The target is a DUF4262 domain-containing protein from Bradyrhizobium.

Target sequence: MFRDFEWPIAQEEADEALLRNIRERGCHILTGGGDNENPPYAFSVGLALNYAQAEIIVFGMAPLQAARAIDTVCSRATFGKKFIDGDISSDVIPGRKACFVEVPVEFYEKYLGAALWFYQNWPEPFPCLQLVWSDSEGRFPWEAGFDPALRKDQPILRGVS

Starting nanobody, numbered sequentially along the chain: EVQLVESGGGLVQPGGSLRLSCTTSTSISSLFSVGWYRQAPGKQRELVASIFVNGNKYYADSMKGRFTISRDNARNTVFLEMNNLTTEDTAVYYCNALERLPGLGFTRYWGQGTQVTVSS

Predicted structure:
């Protein structure tokens, strides 16, 4: 745990809720997107502090489903599991394979504003992984034969340049 | 409403250096971050560097070691020093600021951009 980390001071109720969840539940989960510019997404704040686990962002899932996937990652981290770039899991998202993919820091301002706020006194950029889910045939978006109907649901941030 | 004004762009030879400036219409300390994005023809806009209210700096990996972001709070100005420029650095460079909103939200402001051209 980073001993010298100074938590930001809450200025309003949403800040308080985020800080409380990080302290009491291990992380806070936020949602965004679902507009003309971005598919729906959800992300965590607090995993890096509490468990040395990269924060998680996931695109193209319903909010409850996304929260359950992130909660599963959080639960595994409490028992010492660390997911890193390139890891594949079949039990984080029921019925699908998932791949953890490093998120380049240049995407943090677009998607991860609340995490940037929370970690503002962190001496390095906090780590983040995108949770990429497979189609029904177990293929990821970068693989031949991936279901083209699902491609727009999850931009692959590492491959966007 | 925050206005951002860039200056310092221009034509430079490969290996050369430029210093970009961004002056903000409000105090830099009231903004969550101020930084620089760039967009080359046919490419998506990408982060170059940001400096946060607490002084922390983020750089895109390809910019580390060559570009330096800094600020002068008294003059409401953020700088980008670009060294060892190559033709791949040719782009319009935009100043960008984030301001916190209630509900863990943010709003983003953009400058009009300044052209940097690196040509042999």
């Amino acid at each position: 745990m980073f001993r010298d980390f100074e938590w930001p001071i809450a200025q309003e109720e949403a800040d308080e809720a985020l800080l409380r969840n990080i302290r009491e539940r291990g992380c806070h989960i936020l949602t965004g997107g679902g507009d003309n510019e971005n598919p729906p997404y959800a992300f965590s704040v607090g995993l890096a502090l509490n468990y040395a686990q990269a924060e998680i962002i996931v695109f193209g899932m319903a909010p409850l489903q996304a929260a359950r996937a992130i909660d599963t990652v959080c639960s595994r981290a409490t028992f010492g599991k660390k997911f890193i770039d390139g890891d594949i899991s079949s039990d984080v998202i029921p019925g699908r394979k998932a791949c953890f993919v490093e998120v380049p820091v240049e995407f943090y301002e677009k998607y991860l504003g609340a995490a940037l706020w929370f970690y503002q006194n962190w001496p390095e950029p906090f780590p983040c992984l995108q949770l990429v889910w497979s189609d029904s045939e177990g293929r990821f978006p970068w693989e031949a034969g991936f279901d083209p109907a699902l491609r727009k649901d999850q931009p692959i941030l590492r491959g966007v340049s | 409403e925050v206005q951002l004004v860039e200056s310092g762009g221009g034509l430079v030879q490969p290996g050369g250096s430029l210093r970009l400036s961004c002056t903000t219409s409000t105090s830099i300390s009231s903004l969550f971050s101020v930084g620089w994005y760039r967009q080359a023809p046919g490419k998506q806009r990408e982060l170059v560097a940001s400096i946060f209210v607490n002084g922390n700096k983020y750089y895109a990996d390809s910019m580390k070691g060559r570009f330096t972001i800094s600020r002068d709070n008294a003059r409401n100005t953020v700088f980008l020093e670009m060294n060892n420029l190559t033709t791949e650095d040719t782009a319009v460079y935009y100043c960008n600021a984030l301001e916190r909103l209630p509900g863990l939200g943010f709003t983003r402001y953009w400058g009009q951009g300044t052209q940097v051209t690196v040509s042999s």

Every structure and outcome here is computed, so the effects on binding may be plausible but have not been measured.

What happens when the binder takes Y58F in CDR2 and P102V in CDR3?

Result: The pair ranks far lower than the starting design, which remains the incumbent. Y58 lies against the target's V105, L116 and P125, while P102 only grazes target E12. The variant cannot be placed reliably, so it is unclear whether the missing hydroxyl, the loss of proline's rigidity or both are responsible.

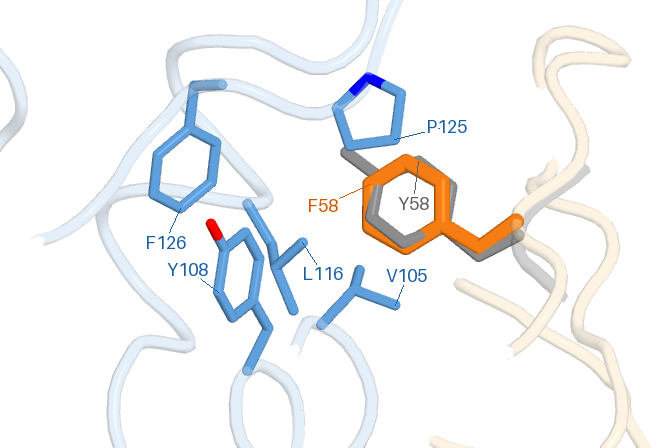
Y58F beside target V105, Y108, L116, P125 and F126, with the old side chain in gray, the new one in orange and target residues in blue. Only one of the repeated predictions is pictured each time, with dashes for its possible hydrogen bonds; a bond that most other predictions lack is treated as absent in the text.

How does S30N, in the binder's CDR1, fare?

Result: The mutation is predicted to be neutral and is not kept. Neither serine nor asparagine makes lasting contact with the target, which probably explains why the swap matters so little.

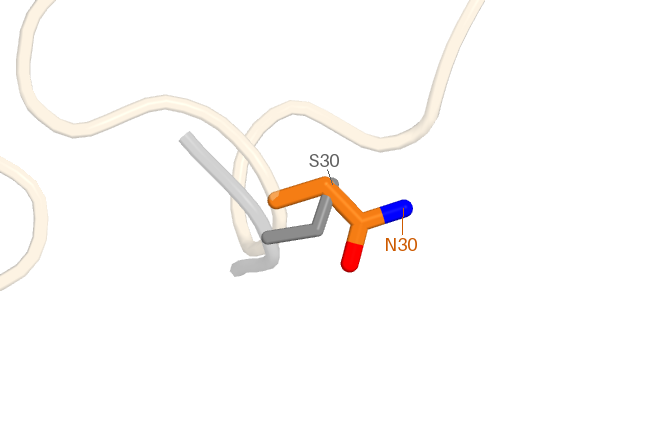
S30N, with no target residue near enough to draw.

What about S33K in CDR1 together with N96Y in CDR3?

Result: The calculation strongly disfavors this combination. Both original residues are small and polar and just brush the target's E109. With the larger replacements, no dependable binding pose emerges. Crowding near the glutamate is a possible cause, but neither mutation can be singled out.

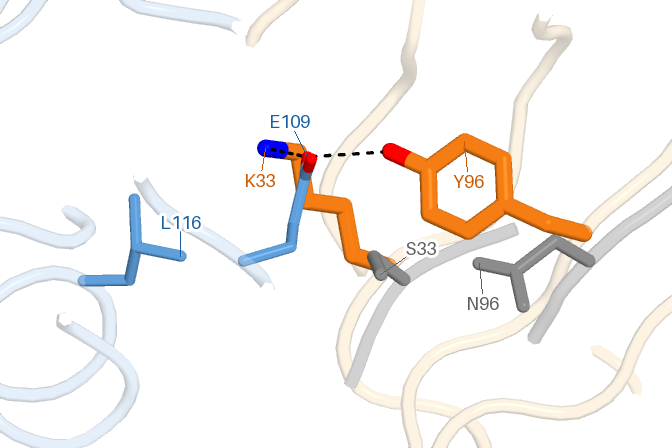
S33K and N96Y near target E109 and L116.

What does R108L do in the binder's CDR3?

Result: It comes out ahead in the prediction and becomes the incumbent. The arginine forms a salt bridge with target E109 and hydrogen-bonds to its backbone, whereas leucine rests against E109 and K110. Meanwhile, binder S33 and N96 gain hydrogen bonds to E109, and framework residue Y37 gains one to the backbone of target E106. The salt bridge seems dispensable when other polar groups can satisfy the glutamate.

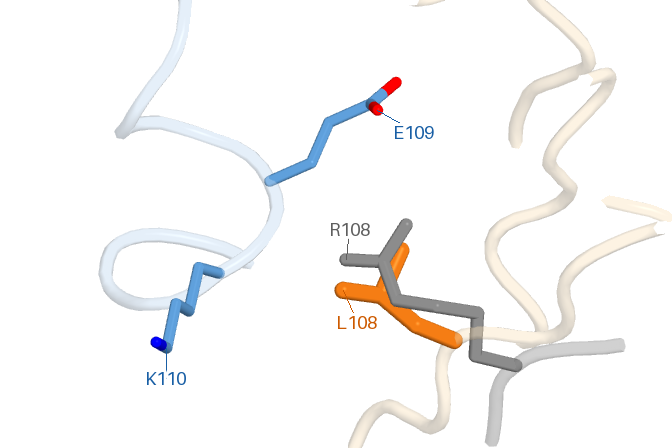
R108L beside target E109 and K110.

With L108 in place, how does N54T in CDR2 compare?

Result: It ranks level with the incumbent, and N54 stays. Threonine preserves the hydrogen bond to the backbone of target Q120 and packs against that residue, but gives up the bond to N121. Binder F32 gains contact with Q120 as L108 loses target K110, and these small shifts appear to cancel.

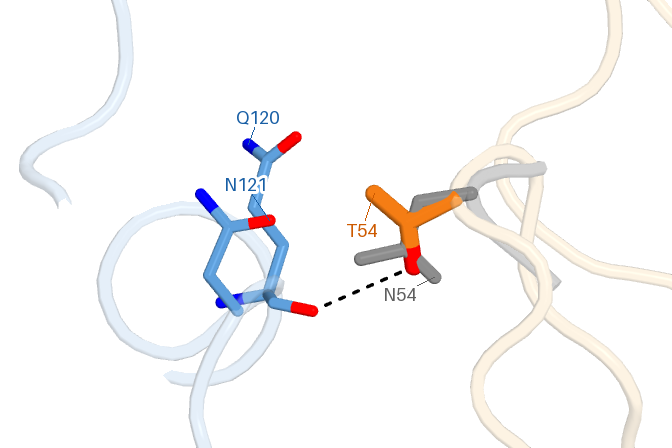
N54T next to target Q120 and N121.

What is the effect of L104R in CDR3?

Result: The mutation is predicted to be strongly deleterious. L104 nestles among the target's A14, L18, L30 and A114, and its backbone hydrogen-bonds to E12. Arginine holds none of these contacts, and binder L108 also comes away from target E109 and K110. A new salt bridge from binder R100 to target E12 does not compensate. The nonpolar patch is probably a poor home for a charge.

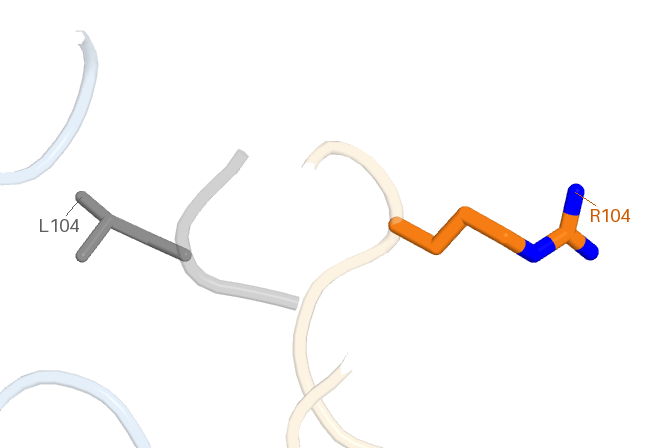
L104R, with the old binder overlaid on the new pose and no target residue close enough to show.

And L104Y at the same position?

Result: This also falls far behind in the prediction. Leucine's fit against target A14, L18, L30 and A114 gives way to a complex too uncertain to interpret. Tyrosine is uncharged, so the site may be selective for shape as well, accepting a branched aliphatic group more readily than a long ring with a polar tip.

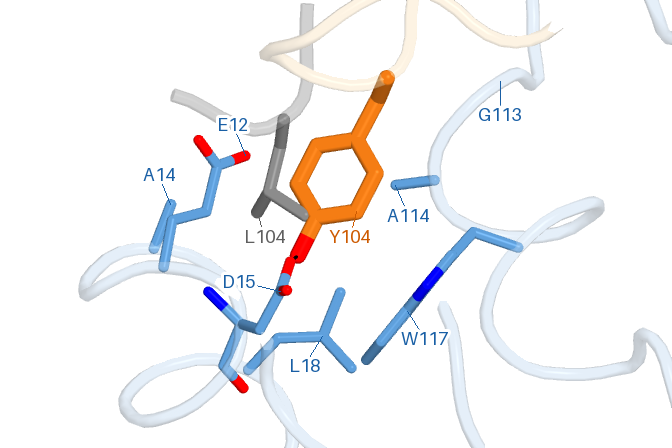
L104Y among target E12, A14, D15, L18, G113, A114 and W117.

How does F32Y, in CDR1, compare with the incumbent?

Result: It ranks much lower. F32 sits on the target's L116 and W117, and the tyrosine variant finds no convincing pose. The only chemical difference is a hydroxyl, which may lack room or a hydrogen-bonding partner on this hydrophobic surface.

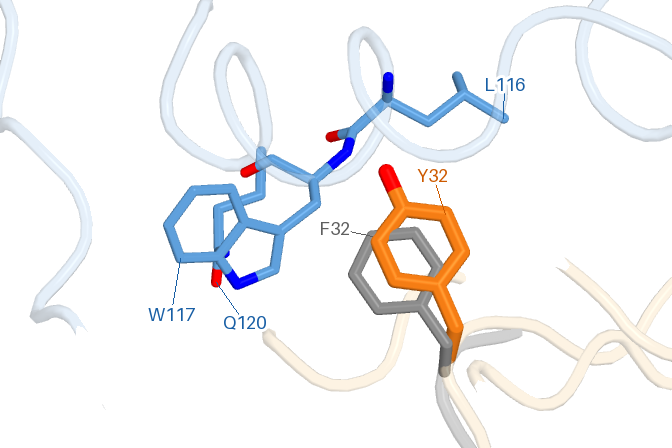
F32Y overlaid on the earlier design's pose, beside target L116, W117 and Q120.

What follows from F106P in CDR3?

Result: The calculation disfavors it by a wide margin. The binder's F106 covers target G113 and A114, helix residues small enough to let a ring lie close. The proline variant has no reliable placement. Proline offers much less surface and constrains the backbone, and either could upset the loop.

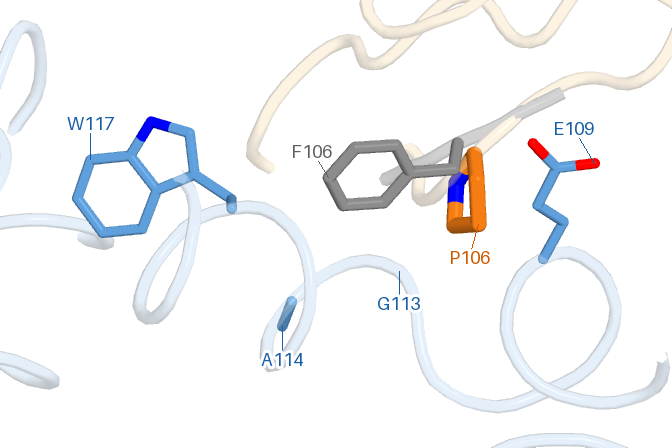
F106P overlaid on the earlier design's pose, near target E109, G113, A114 and W117.

What if two CDR3 mutations, N96R and L104Y, are made together?

Result: The double mutant ranks far below the incumbent. N96 hydrogen-bonds to target E109 and L104 occupies the nonpolar patch around L18, but the variant yields no trustworthy contacts to compare. L104Y is already highly unfavorable alone, so this trial says only that N96R does not rescue it.

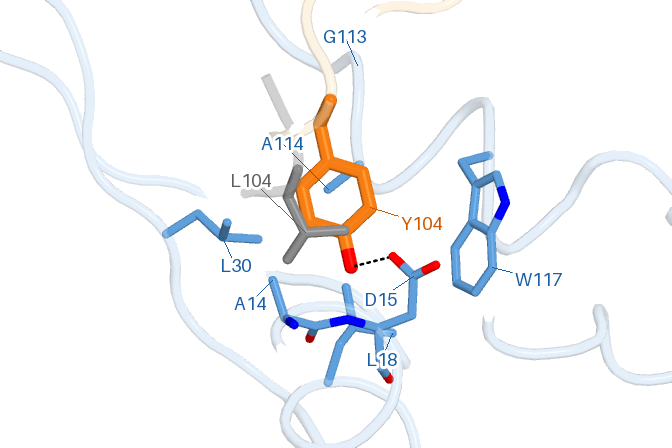
L104Y with target A14, D15, L18, L30, G113, A114 and W117.

What does S33R do on its own in CDR1?

Result: The prediction is essentially unchanged, and the incumbent stands. Arginine replaces serine's hydrogen bond to target E109 with a salt bridge and some packing, while binder F32 and F52 reach target Q120. Against that, binder S50 and Y37 lose hydrogen bonds to E109 and the E106 backbone, respectively, and Y58 leaves target L116. The long side chain fits, but seems merely to trade one set of contacts for another.

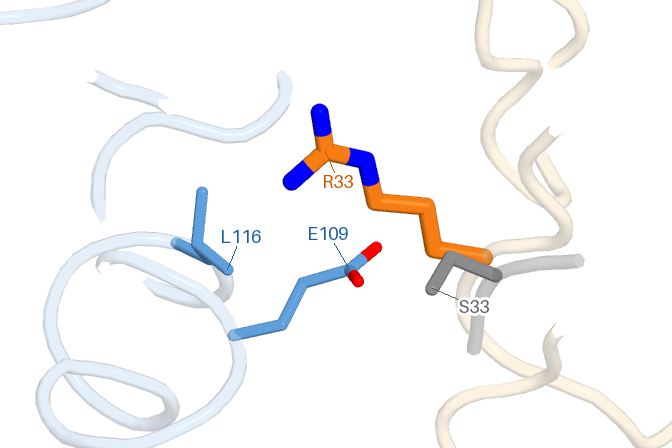
S33R near target E109 and L116.

How do R100K and L108S fare as a pair in CDR3?

Result: Together they are predicted to be highly deleterious. Lysine keeps arginine's salt bridge to target D15 and its contact with W117, and adds a bridge to E12, but loses the hydrogen bond to Q11. Serine hardly reaches E109, where leucine packs against both E109 and K110. Binder S33, S50 and Y37 also lose hydrogen bonds to target E109 or E106. The trial cannot divide the cost between the mutations.

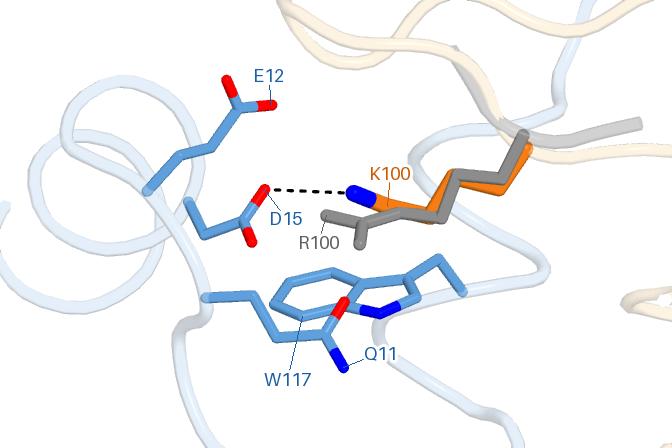
R100K with target Q11, E12, D15 and W117.

What happens with F106H in the binder's CDR3?

Result: It comes out far behind. Phenylalanine's contact with target G113 and A114 is replaced by an unresolved pose. Histidine is aromatic, but smaller and more polar. Taken with F106P, this suggests that the site prefers a broad, nonpolar face.

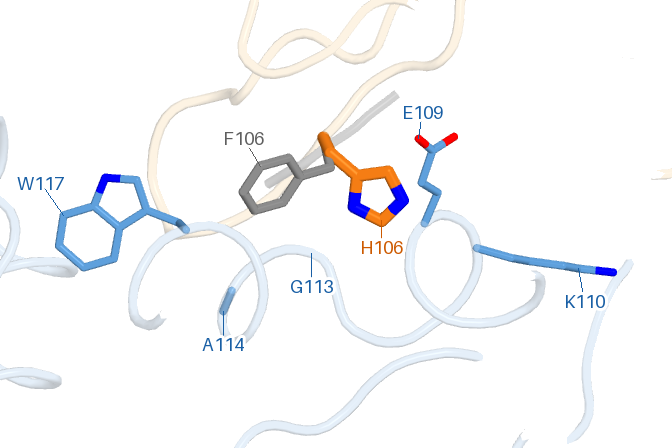
F106H near target E109, K110, G113, A114 and W117.

What about combining S33Q in CDR1 with F106I in CDR3?

Result: The pair is heavily disfavored by the calculation. It alters both the serine bonded to target E109 and the ring lying over G113 and A114, and no credible complex results. Losing the ring is a reasonable suspect given the earlier trials at binder position 106, although S33Q may contribute.

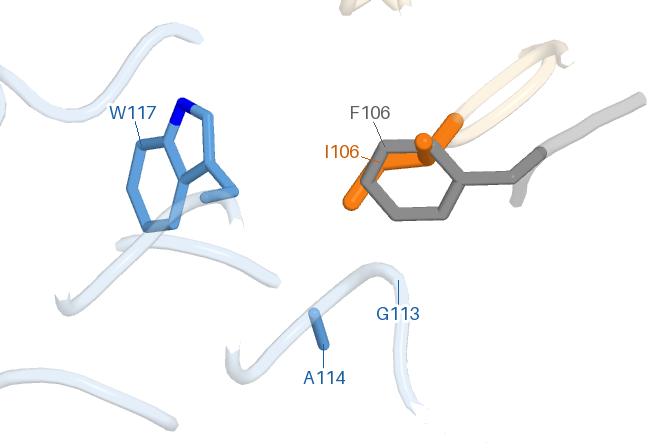
F106I beside target G113, A114 and W117.

How does S33I, alone in CDR1, perform?

Result: It ranks far higher and joins L108 in the new incumbent. Serine's hydrogen bond to target E109 disappears, and isoleucine packs against L116. Binder F32 and F52 gain contact with target Q120, and N54 adds a hydrogen bond to it. Binder Y37, S50 and Y58 lose the same contacts as with S33R. Because that neutral mutation produces much the same rearrangement, the advantage probably comes from isoleucine's hydrophobic fit against L116.

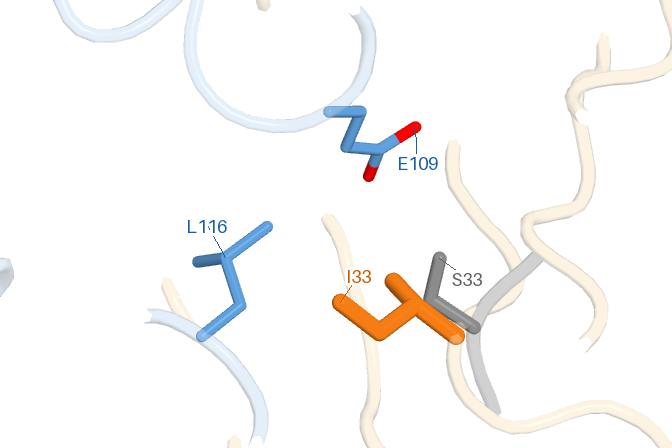
S33I next to target E109 and L116.

On this background, what do Y58W in CDR2 and G105Q in CDR3 bring?

Result: The pair is predicted to be beneficial, and both mutations are carried forward. Y58 touches target E124 and P125. Tryptophan keeps these contacts, extends to L116 and F126, and hydrogen-bonds to the backbone of W122. Binder position 105 has no persistent target contact before or after, though neighboring L104 exchanges target L30 for W117. The contacts point toward tryptophan, but an effect of glutamine on the loop cannot be excluded.

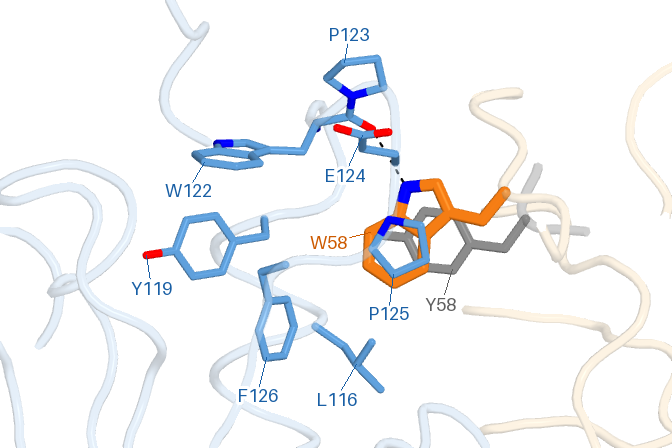
Y58W with target L116, Y119, W122, P123, E124, P125 and F126.

What does L108S do by itself in CDR3?

Result: The calculation treats it as neutral, so leucine stays. Serine trades packing against target E109 and K110 for a hydrogen bond to E109, while binder Y37 and N96 lose their bonds to that glutamate. Leucine's packing therefore appears optional here. This casts suspicion on R100K in the earlier pair, but the background has changed since that trial.

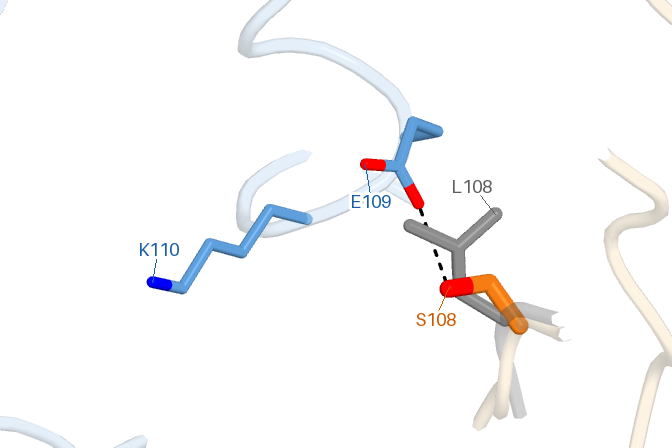
L108S beside target E109 and K110.

What is the effect of F32G in CDR1?

Result: The variant ranks lower than the incumbent. F32 now contacts target L116, W117 and Q120, and glycine reaches none of them. Binder L104 also loses touch with target A114. Along with F32Y, this suggests that the site rewards a plain hydrophobic ring.

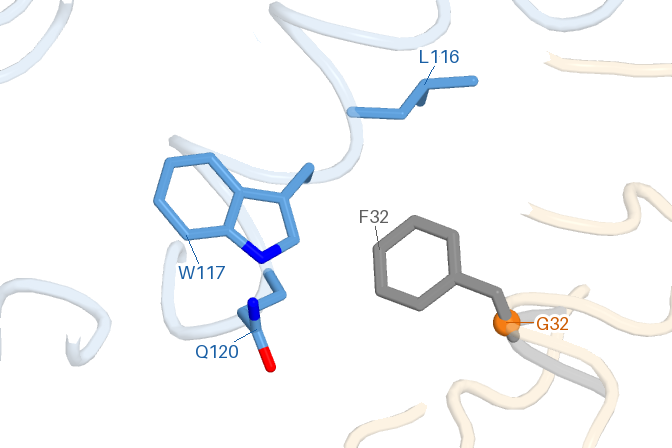
F32G near target L116, W117 and Q120.

The best design overall carries S33I, Y58W, G105Q and R108L. It ranks far higher than the start, and its interface is predicted with confidence.

Final sequence: EVQLVESGGGLVQPGGSLRLSCTTSTSISSLFIVGWYRQAPGKQRELVASIFVNGNKWYADSMKGRFTISRDNARNTVFLEMNNLTTEDTAVYYCNALERLPGLQFTLYWGQGTQVTVSS

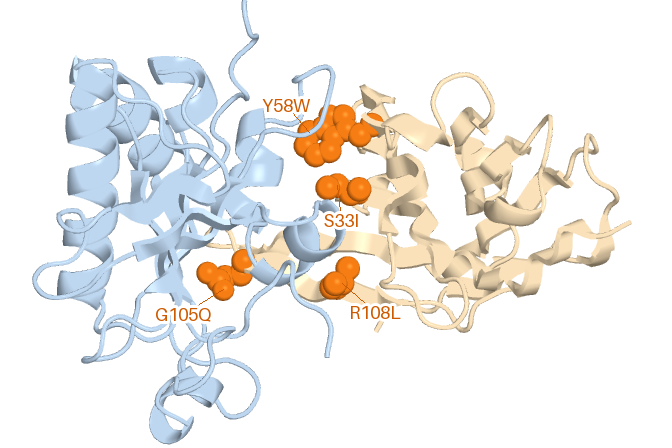
The final complex, with the target in pale blue, the binder in pale orange and side chains that differ from the start as orange spheres.

For this target, the predictions favor well-fitted hydrophobic side chains on the helical surface around G113, A114, L116 and W117. In the binder, that means phenylalanine at 32 and 106, isoleucine at 33, and leucine at 104, which also reaches target A14 and L18. Tryptophan at 58, tested only alongside G105Q, extends the contact to the target's loop from W122 to F126.

Polar binder residues complete the modelled interface. R100 pairs with target E12 and D15, N54 and N56 hydrogen-bond to the stretch from Q120 to W122, and Y37 and N96 bond to E109. Leucine or serine suits binder position 108, and the conservative swaps at 30 and 54 make little difference.

The predictions argue against arginine or tyrosine at binder position 104, tyrosine or glycine at 32, and proline or histidine at 106. They also give no reason to chase salt bridges to target E109, since removing one at binder position 108 is favored and adding one at 33 is neutral.